# Shaping an antibody against a bacterial UPF0033 domain

The starting design is an antibody Fv that sits against a bacterial UPF0033 domain-containing protein, mostly through the third loop of its heavy chain (CDR-H3).

Target sequence: MTPPIDRASLVPGATVDFEDMGCGDLAIALMDAMKPLQPGQILKVRALDSGAVEDIPAWCRMRGHALLLSPDEQDREHYYIQKGA

Starting design: VH: QVQLVQSGAEVKKPGASVKLSCKASGFDFEDYYISWVRQAPGQGLEWMGEIDPYDGDTNYAQKFQGRVTITADTSTSTAYMELSSLRSEDTAVYYCARSGKYRVGRIIVELLQPISSWGQGTLVTVSS VL: DIQMTQSPSSLSASVGDKVTITCHASQGIGYYLAWYQQKPGKAPKPLIYAASNLQSGVPSRFSGGGSGADYTLTISSLQPEDFATYYCQQLYSSPWTFGQGTKVEIK

Co-folded model of the target and the binder:
């Protein structure tokens, strides 16, 4: 049983706003946005497309990145993705 | 290798204007914002403004609004900063630097990283 | 514009001393803070990003801390090469303002 992630402790190395970008473009945009980060650094992503809730977790699994937070009641628009090795 | 090479030192009279250049190499010039920062002798760093070379959009610090104009020429990978109505307190070293904001298609990614790519600086002396 | 205020403006210390420099923002900046070292005649060199993370190649005697509007840079054991002026910069919102600097002099 792990304690809840403290949002205040998640300091991003970069932020990006994809607005309502659809899945066709989203994966490429995520890859490009992640490229200048070092392993362990966090990308804070705003994504409003209804498919993002499934697409972003799947992309993270495929690329070996950790999805630390998804939108919730506290923050309805942002994902926090930690770059993997 | 990222390089920013600035134009040479300038001596100006009060009331004149100066236009400095900053030639970039080693990166896709259109994809990164360029910032201008100055430092008066014995004084601190002062952020002046930035430009998105892709579309020419600029942001200026309020202190310089109305006196500073930052432009970019993508065909030569060169940014320019012009400061008008010069006063003696404008005597400073002026740096260009590559900002942590960059473009991916229509999206701007904001790297929350300090500026690591600086030009060598250009001394502008304003004296009567 | 977010104003950044450093303390002290200057200090003198001996080799081996612990040095602490503070940086106060006119509003909360959420850890979006960088520290720079500048030696005479040179462009600023980044030391710390995101308030507490060392840039590559920066000695471990440097550390950063703080939150909200108040941040610190600490040098745990001052070395002769650390004689320089140190600046904070907020990266929370444009314009990306700097603190006025803290000059560290070796006694």
């Amino acid at each position: 049983m792990t304690p809840p992630i403290d949002r205040a402790s998640l300091v991003p190395g970069a932020t990006v706003d994809f607005e309502d970008m659809g899945c066709g473009d989203l994966a490429i945009a995520l890859m490009d946005a992640m490229k200048p980060l070092q392993p362990g650094q966090i990308l804070k992503v705003r994504a409003l497309d209804s498919g993002a809730v499934e697409d972003i977790p799947a992309w993270c699994r495929m690329r070996g990145h950790a999805l630390l937070l998804s939108p919730d009641e506290q923050d309805r628009e942002h994902y926090y993705i930690q770059k993997g090795a | 290798q990222v390089q920013l090479v600035q134009s040479g030192a300038e001596v100006k009279k009060p009331g004149a204007s100066v236009k400095l250049s900053c030639k970039a190499s080693g990166f896709d010039f259109e994809d990164y914002y360029i910032s201008w920062v100055r430092q008066a002798p014995g004084q601190g760093l002062e952020w002046m403004g930035e430009i998105d070379p892709y579309d020419g959009d600029t942001n200026y610090a309020q202190k310089f609004q109305g006196r500073v104009t930052i432009t970019a020429d993508t065909s030569t990978s060169t940014a320019y900063m012009e400061l008008s109505s010069l006063r003696s307190e404008d005597t400073a070293v002026y740096y260009c630097a590559r900002s942590g904001k960059y473009r991916v298609g229509r999206i701007i990614v904001e790297l929350l990283q300090p500026i690591s790519s600086w030009g060598q600086g250009t001394l502008v002396t304003v004296s009567s | 514009d977010i104003q950044m205020t450093q303390s002290p403006s200057s200090l003198s210390a001996s080799v081996g001393d612990k040095v602490t420099i503070t940086c106060h923002a006119s509003q909360g900046i959420g850890y979006y803070l960088a520290w720079y070292q500048q030696k005479p005649g040179k462009a600023p060199k980044p030391l710390i990003y995101a308030a507490s993370n060392l840039q590559s190649g920066v000695p471990s005697r440097f550390s950063g801390g703080g939150s909200g509007a108040d941040y610190t840079l600490t040098i745990s054991s001052l070395q002769p090469e650390d004689f320089a002026t140190y600046y904070c910069q907020q990266l929370y919102s444009s314009p990306w303002t700097f603190g006025q600097g803290t000059k560290v002099e070796i006694k």

HC and LC mark the antibody's heavy and light chains, each numbered sequentially; residues without a chain label belong to the target. Every structure and outcome here is a computed prediction, and none is a laboratory measurement.

CDR-H3 runs along a target strand, with backbone hydrogen bonds from HC E110 to T15 and from HC L112 to G13. HC Y102, HC V104 and HC V109 meet the helix carrying D32 and A33, while HC I107 touches F18. LC Y31, LC Y32 and LC A50 cover V11 and P12, and LC Y49 reaches Q41.

Each step is compared with the reference, the best design so far.

## Step 1: HC E110P

Q: HC E110 pairs its backbone with T15. What happens with proline here?

A: The modelled interaction gets weaker, and no reliable placement emerges. Proline lacks an amide hydrogen and restricts the backbone, which probably hinders strand pairing.

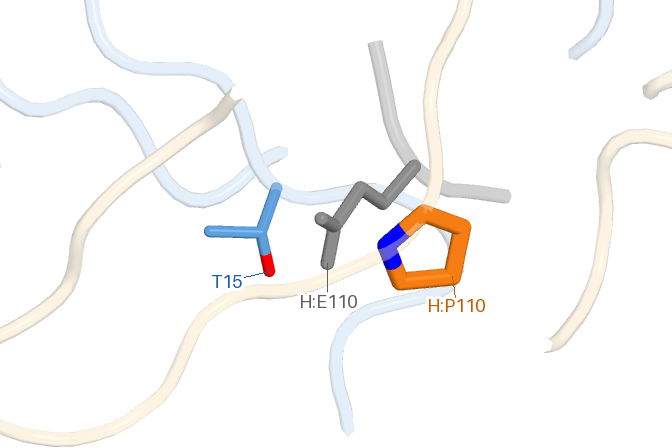
HC E110P beside T15, with the old side chain gray, the new one orange and target residues blue. The close-ups each come from a single predicted structure, whose polar contacts are dashed; the discussion ignores those that don't recur across predictions.

## Step 2: HC L112G

Q: HC L112 rests against P12 and G13 and bonds to the G13 backbone. What does removing its side chain do?

A: It is predicted to be damaging, leaving the binding position uncertain. Glycine can still form backbone bonds, so lost packing and added flexibility are likelier causes.

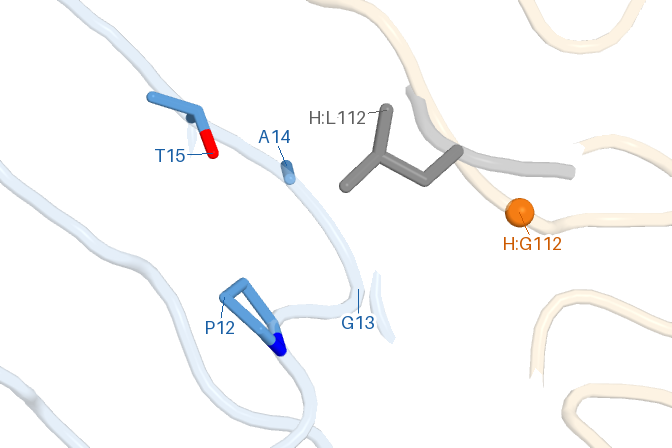
HC L112G with target residues P12 to T15.

## Step 3: HC-adjacent framework, LC Y49I

Q: The framework residue LC Y49 touches Q41 and hydrogen-bonds to it. How does isoleucine compare?

A: It comes out ahead in the prediction and becomes the reference. LC I49 makes no lasting target contact. Elsewhere, HC R106 gains a salt bridge to D25, while HC Y102 loses its bond to the A33 backbone and HC L112 leaves P12. The benefit may be indirect, through a resettling of CDR-H3.

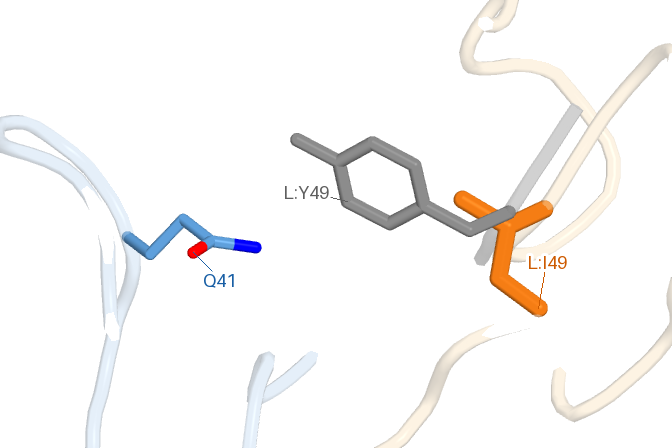
LC Y49I near Q41.

## Step 4: HC Y102H + HC V104L

Q: HC Y102 leans on P36, and HC V104 on D32. What follows from a smaller ring and a longer aliphatic side chain?

A: The pair is predicted to bind much more weakly, with no dependable arrangement. The fit against the helix may suffer, but neither mutation can be singled out.

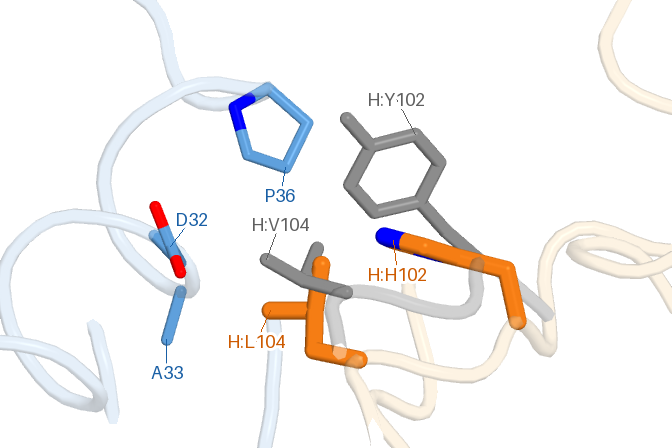
HC Y102H + HC V104L around D32, A33 and P36.

## Step 5: HC E110D + LC Y32D

Q: HC E110 pairs with T15, and LC Y32 covers P12. How do two aspartates fare?

A: They come out far behind in the prediction. HC D110 keeps the backbone bond, but LC D32 has no steady partner. HC L112 gains contact with P12, A14 and T15 yet loses its G13 bond, and the D25 salt bridge disappears. This step alone cannot divide the blame.

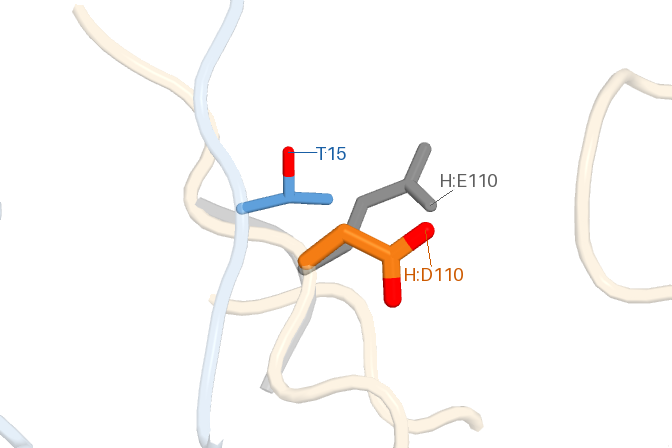
HC E110D beside T15.

## Step 6: HC Q113L

Q: HC Q113 has no consistent target contact in the reference. Does a switch to leucine matter?

A: The modelled interaction gets much weaker, and the antibody's placement becomes unreliable. The contacts do not explain why.

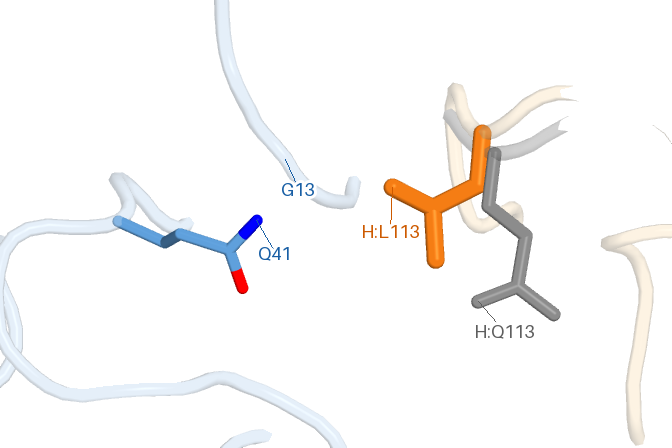
HC Q113L near G13 and Q41.

## Step 7: LC Y32D

Q: LC Y32 lies against P12. What does aspartate do on its own?

A: It is predicted to be severely damaging, and no convincing complex forms in the model. Aromatic rings stack well against proline, and a short, charged side chain probably cannot replace that surface.

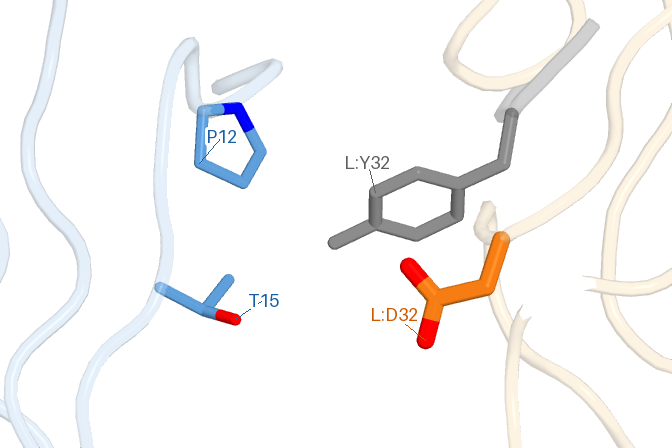
LC Y32D with P12 and T15.

## Step 8: HC L112R

Q: HC L112 still touches G13 and bonds to its backbone. How does arginine perform?

A: This variant is predicted to bind far more weakly, without a settled position. Its broad guanidinium group may be hard to accommodate beside the target loop.

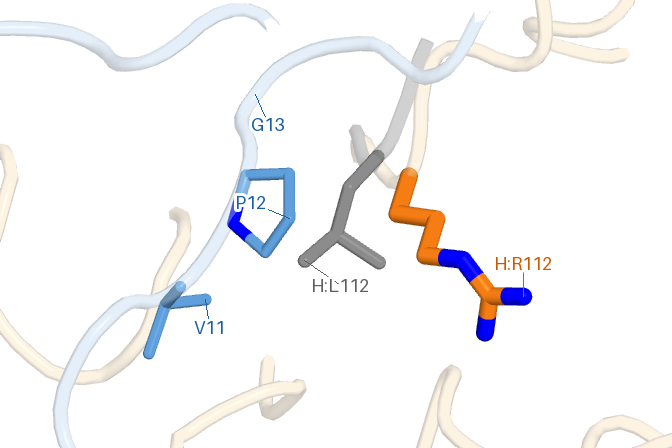
HC L112R beside V11, P12 and G13.

## Step 9: HC V109D

Q: HC V109 contacts A33 in the reference. What if it becomes aspartate?

A: The design falls far behind in the prediction, and its docking is uncertain. A charge between the target's strand and helix would probably shed water without finding a partner.

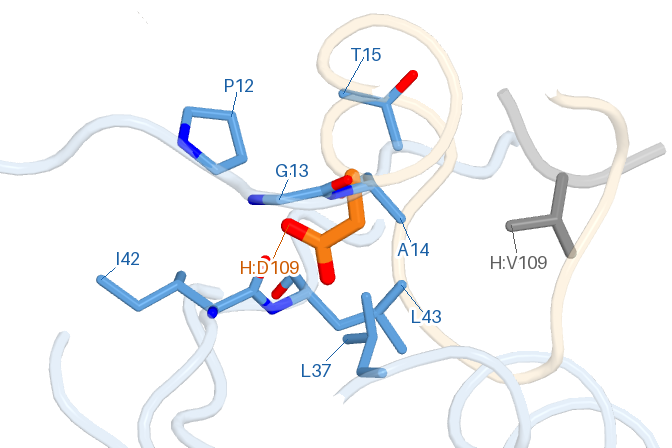
HC V109D laid onto the earlier design's pose, with P12 to T15, L37, I42 and L43.

## Step 10: HC L112K

Q: HC L112, still in contact with G13, now becomes lysine. What results?

A: The mutation is predicted to be advantageous and joins LC Y49I in the reference. HC K112 keeps the G13 bond and contact and adds T15. HC Y102 regains its A33 bond and packs there too, and HC V104 reaches A29. The D25 salt bridge and the contact of HC L111 with P36 are lost.

Lysine's slim chain may lie along the strand where arginine's wider tip cannot. Since both are positive, charge alone is an unlikely explanation.

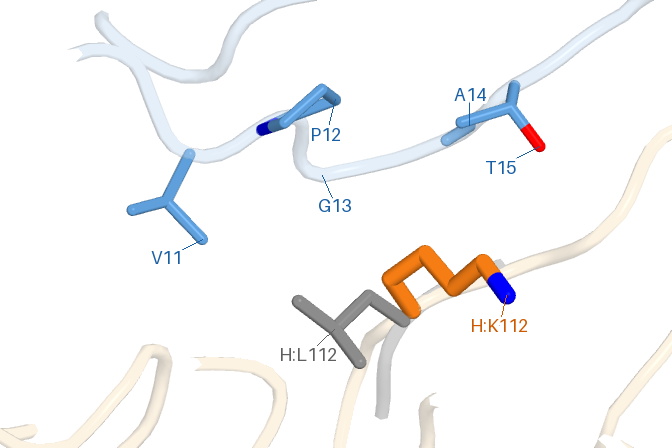
HC L112K with target residues V11 to T15.

## Step 11: HC V109L

Q: HC V109 now sits against V16. What does one extra carbon do?

A: The modelled interaction weakens sharply. HC L109 touches V16, A33 and P36, and HC L111 returns to P36, but HC Y102 loses both its bond and its packing with A33. The larger side chain may crowd the tyrosine away, so added contacts need not mean a better fit.

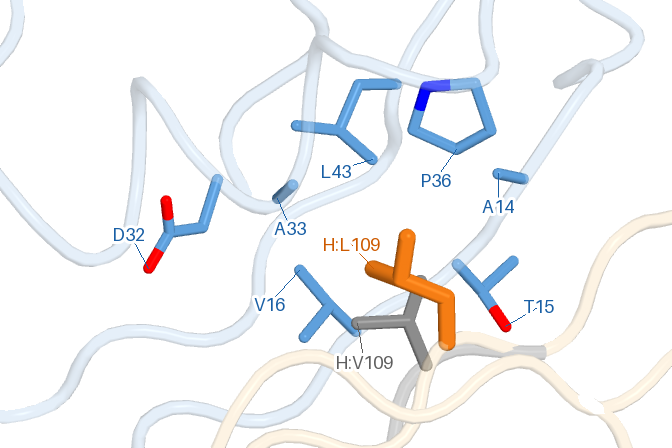
HC V109L among V16, D32, A33 and P36.

## Step 12: HC Q113L + LC I49H

Q: HC Q113 now touches and hydrogen-bonds to Q41, which LC I49 only grazes. What happens when both change?

A: The pair is predicted to bind more tightly, and both mutations enter the reference. HC L113 lies against G13 and Q41, while LC H49 still only brushes Q41.

The same leucine did badly in step 6, so its effect appears to depend on its surroundings. LC H49, HC K112 or both may help it fit, and neither new mutation can take sole credit.

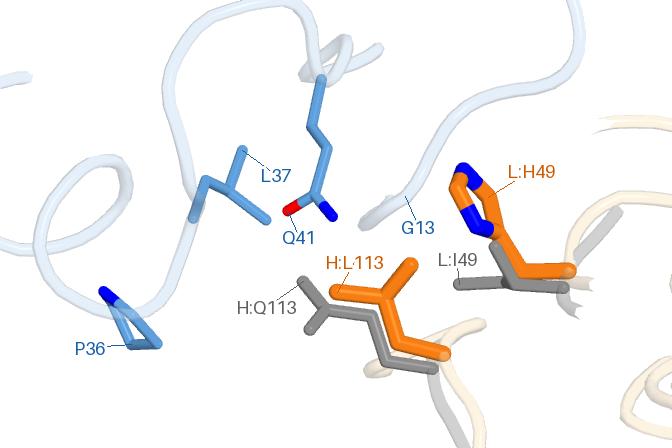
HC Q113L + LC I49H with G13, P36, L37 and Q41.

## Step 13: HC E110D + HC L111I

Q: HC E110 pairs with T15, and HC L111 skims G13. How do two conservative mutations fare together?

A: They are predicted to be highly damaging. The antibody shifts: HC D110 loses the T15 bond and only grazes G13, and HC I111 holds no steady contact. HC Y102 and HC V104 both lose A33. Disturbing the paired strand may dislodge the rest of the loop.

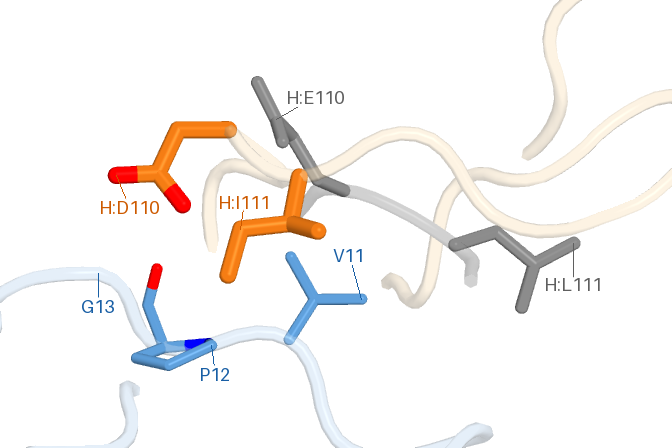
HC E110D + HC L111I near V11, P12 and G13, with the old binder laid onto the new pose.

## Step 14: HC V109L + HC L111I

Q: HC V109 contacts V16, and HC L111 lightly meets G13. What does exchanging both for other hydrophobic residues do?

A: The variant comes out far behind in the prediction, with no trustworthy placement. HC V109L was already costly alone, so the role of HC L111I remains unclear.

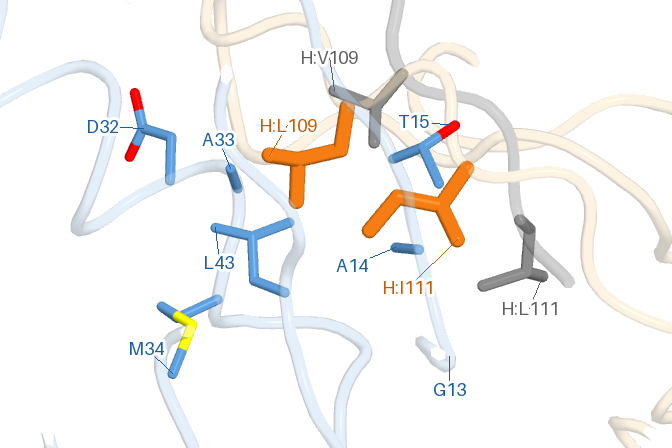
HC V109L + HC L111I laid onto the earlier design's pose, with G13 to T15 and D32 to M34.

## Step 15: HC E110D

Q: HC E110 meets T15 through its backbone. What does shortening its side chain do, with no other change?

A: Predicted binding becomes much weaker, and the model finds no firm arrangement. The charge is unchanged, but aspartate, like proline, favors strands less than glutamate does, which may undermine the pairing.

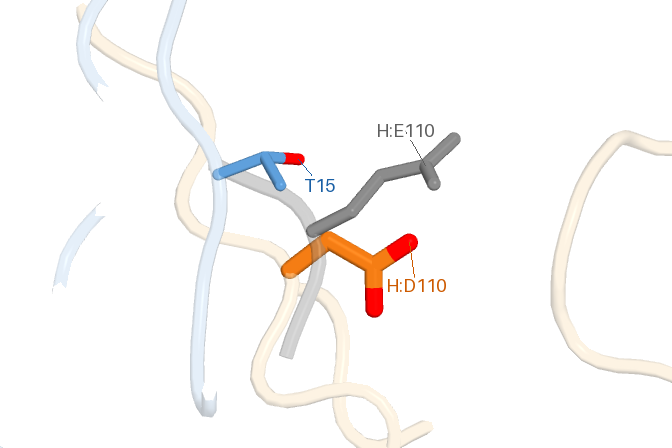
HC E110D next to T15.

## The final design

The best design is the one from step 12, carrying HC L112K + HC Q113L + LC Y49H relative to the start. It comes out far ahead of the start in the prediction, with a confidently modelled interface.

Final design: VH: QVQLVQSGAEVKKPGASVKLSCKASGFDFEDYYISWVRQAPGQGLEWMGEIDPYDGDTNYAQKFQGRVTITADTSTSTAYMELSSLRSEDTAVYYCARSGKYRVGRIIVELKLPISSWGQGTLVTVSS VL: DIQMTQSPSSLSASVGDKVTITCHASQGIGYYLAWYQQKPGKAPKPLIHAASNLQSGVPSRFSGGGSGADYTLTISSLQPEDFATYYCQQLYSSPWTFGQGTKVEIK

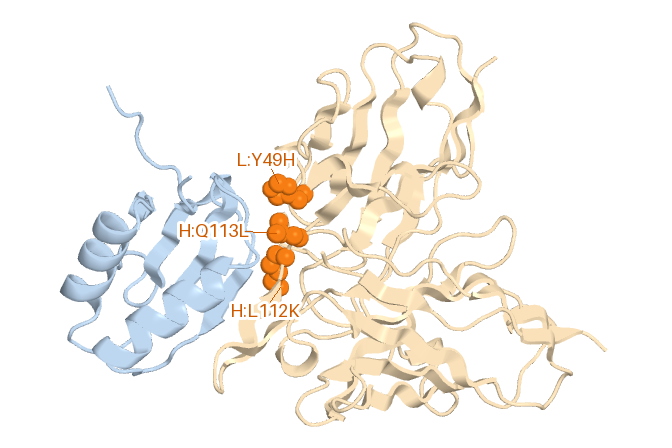
The final complex, with the target pale blue, the binder pale orange and side chains that differ from the start as orange spheres.

## What this target wants

The predictions favor a CDR-H3 that pairs its backbone with T15 and G13, using glutamate at HC 110 and lysine at HC 112. Beside that pairing, they favor compact valine at HC 109 against V16. HC Y102 and HC V104 cover the helix around A33, and an aromatic LC Y32 covers V11 and P12. HC I107, LC Y31 and LC A50 also supply contacts, though they were never varied. Leucine at HC 113, against G13 and Q41, is favored only in the design that also has HC K112 and LC H49.

The predictions disfavor proline or aspartate at HC 110, glycine or arginine at HC 112, aspartate or leucine at HC 109, and aspartate at LC 32. They also disfavor the combination HC Y102H + HC V104L, and both pairs containing HC L111I, although that mutation was never tried alone.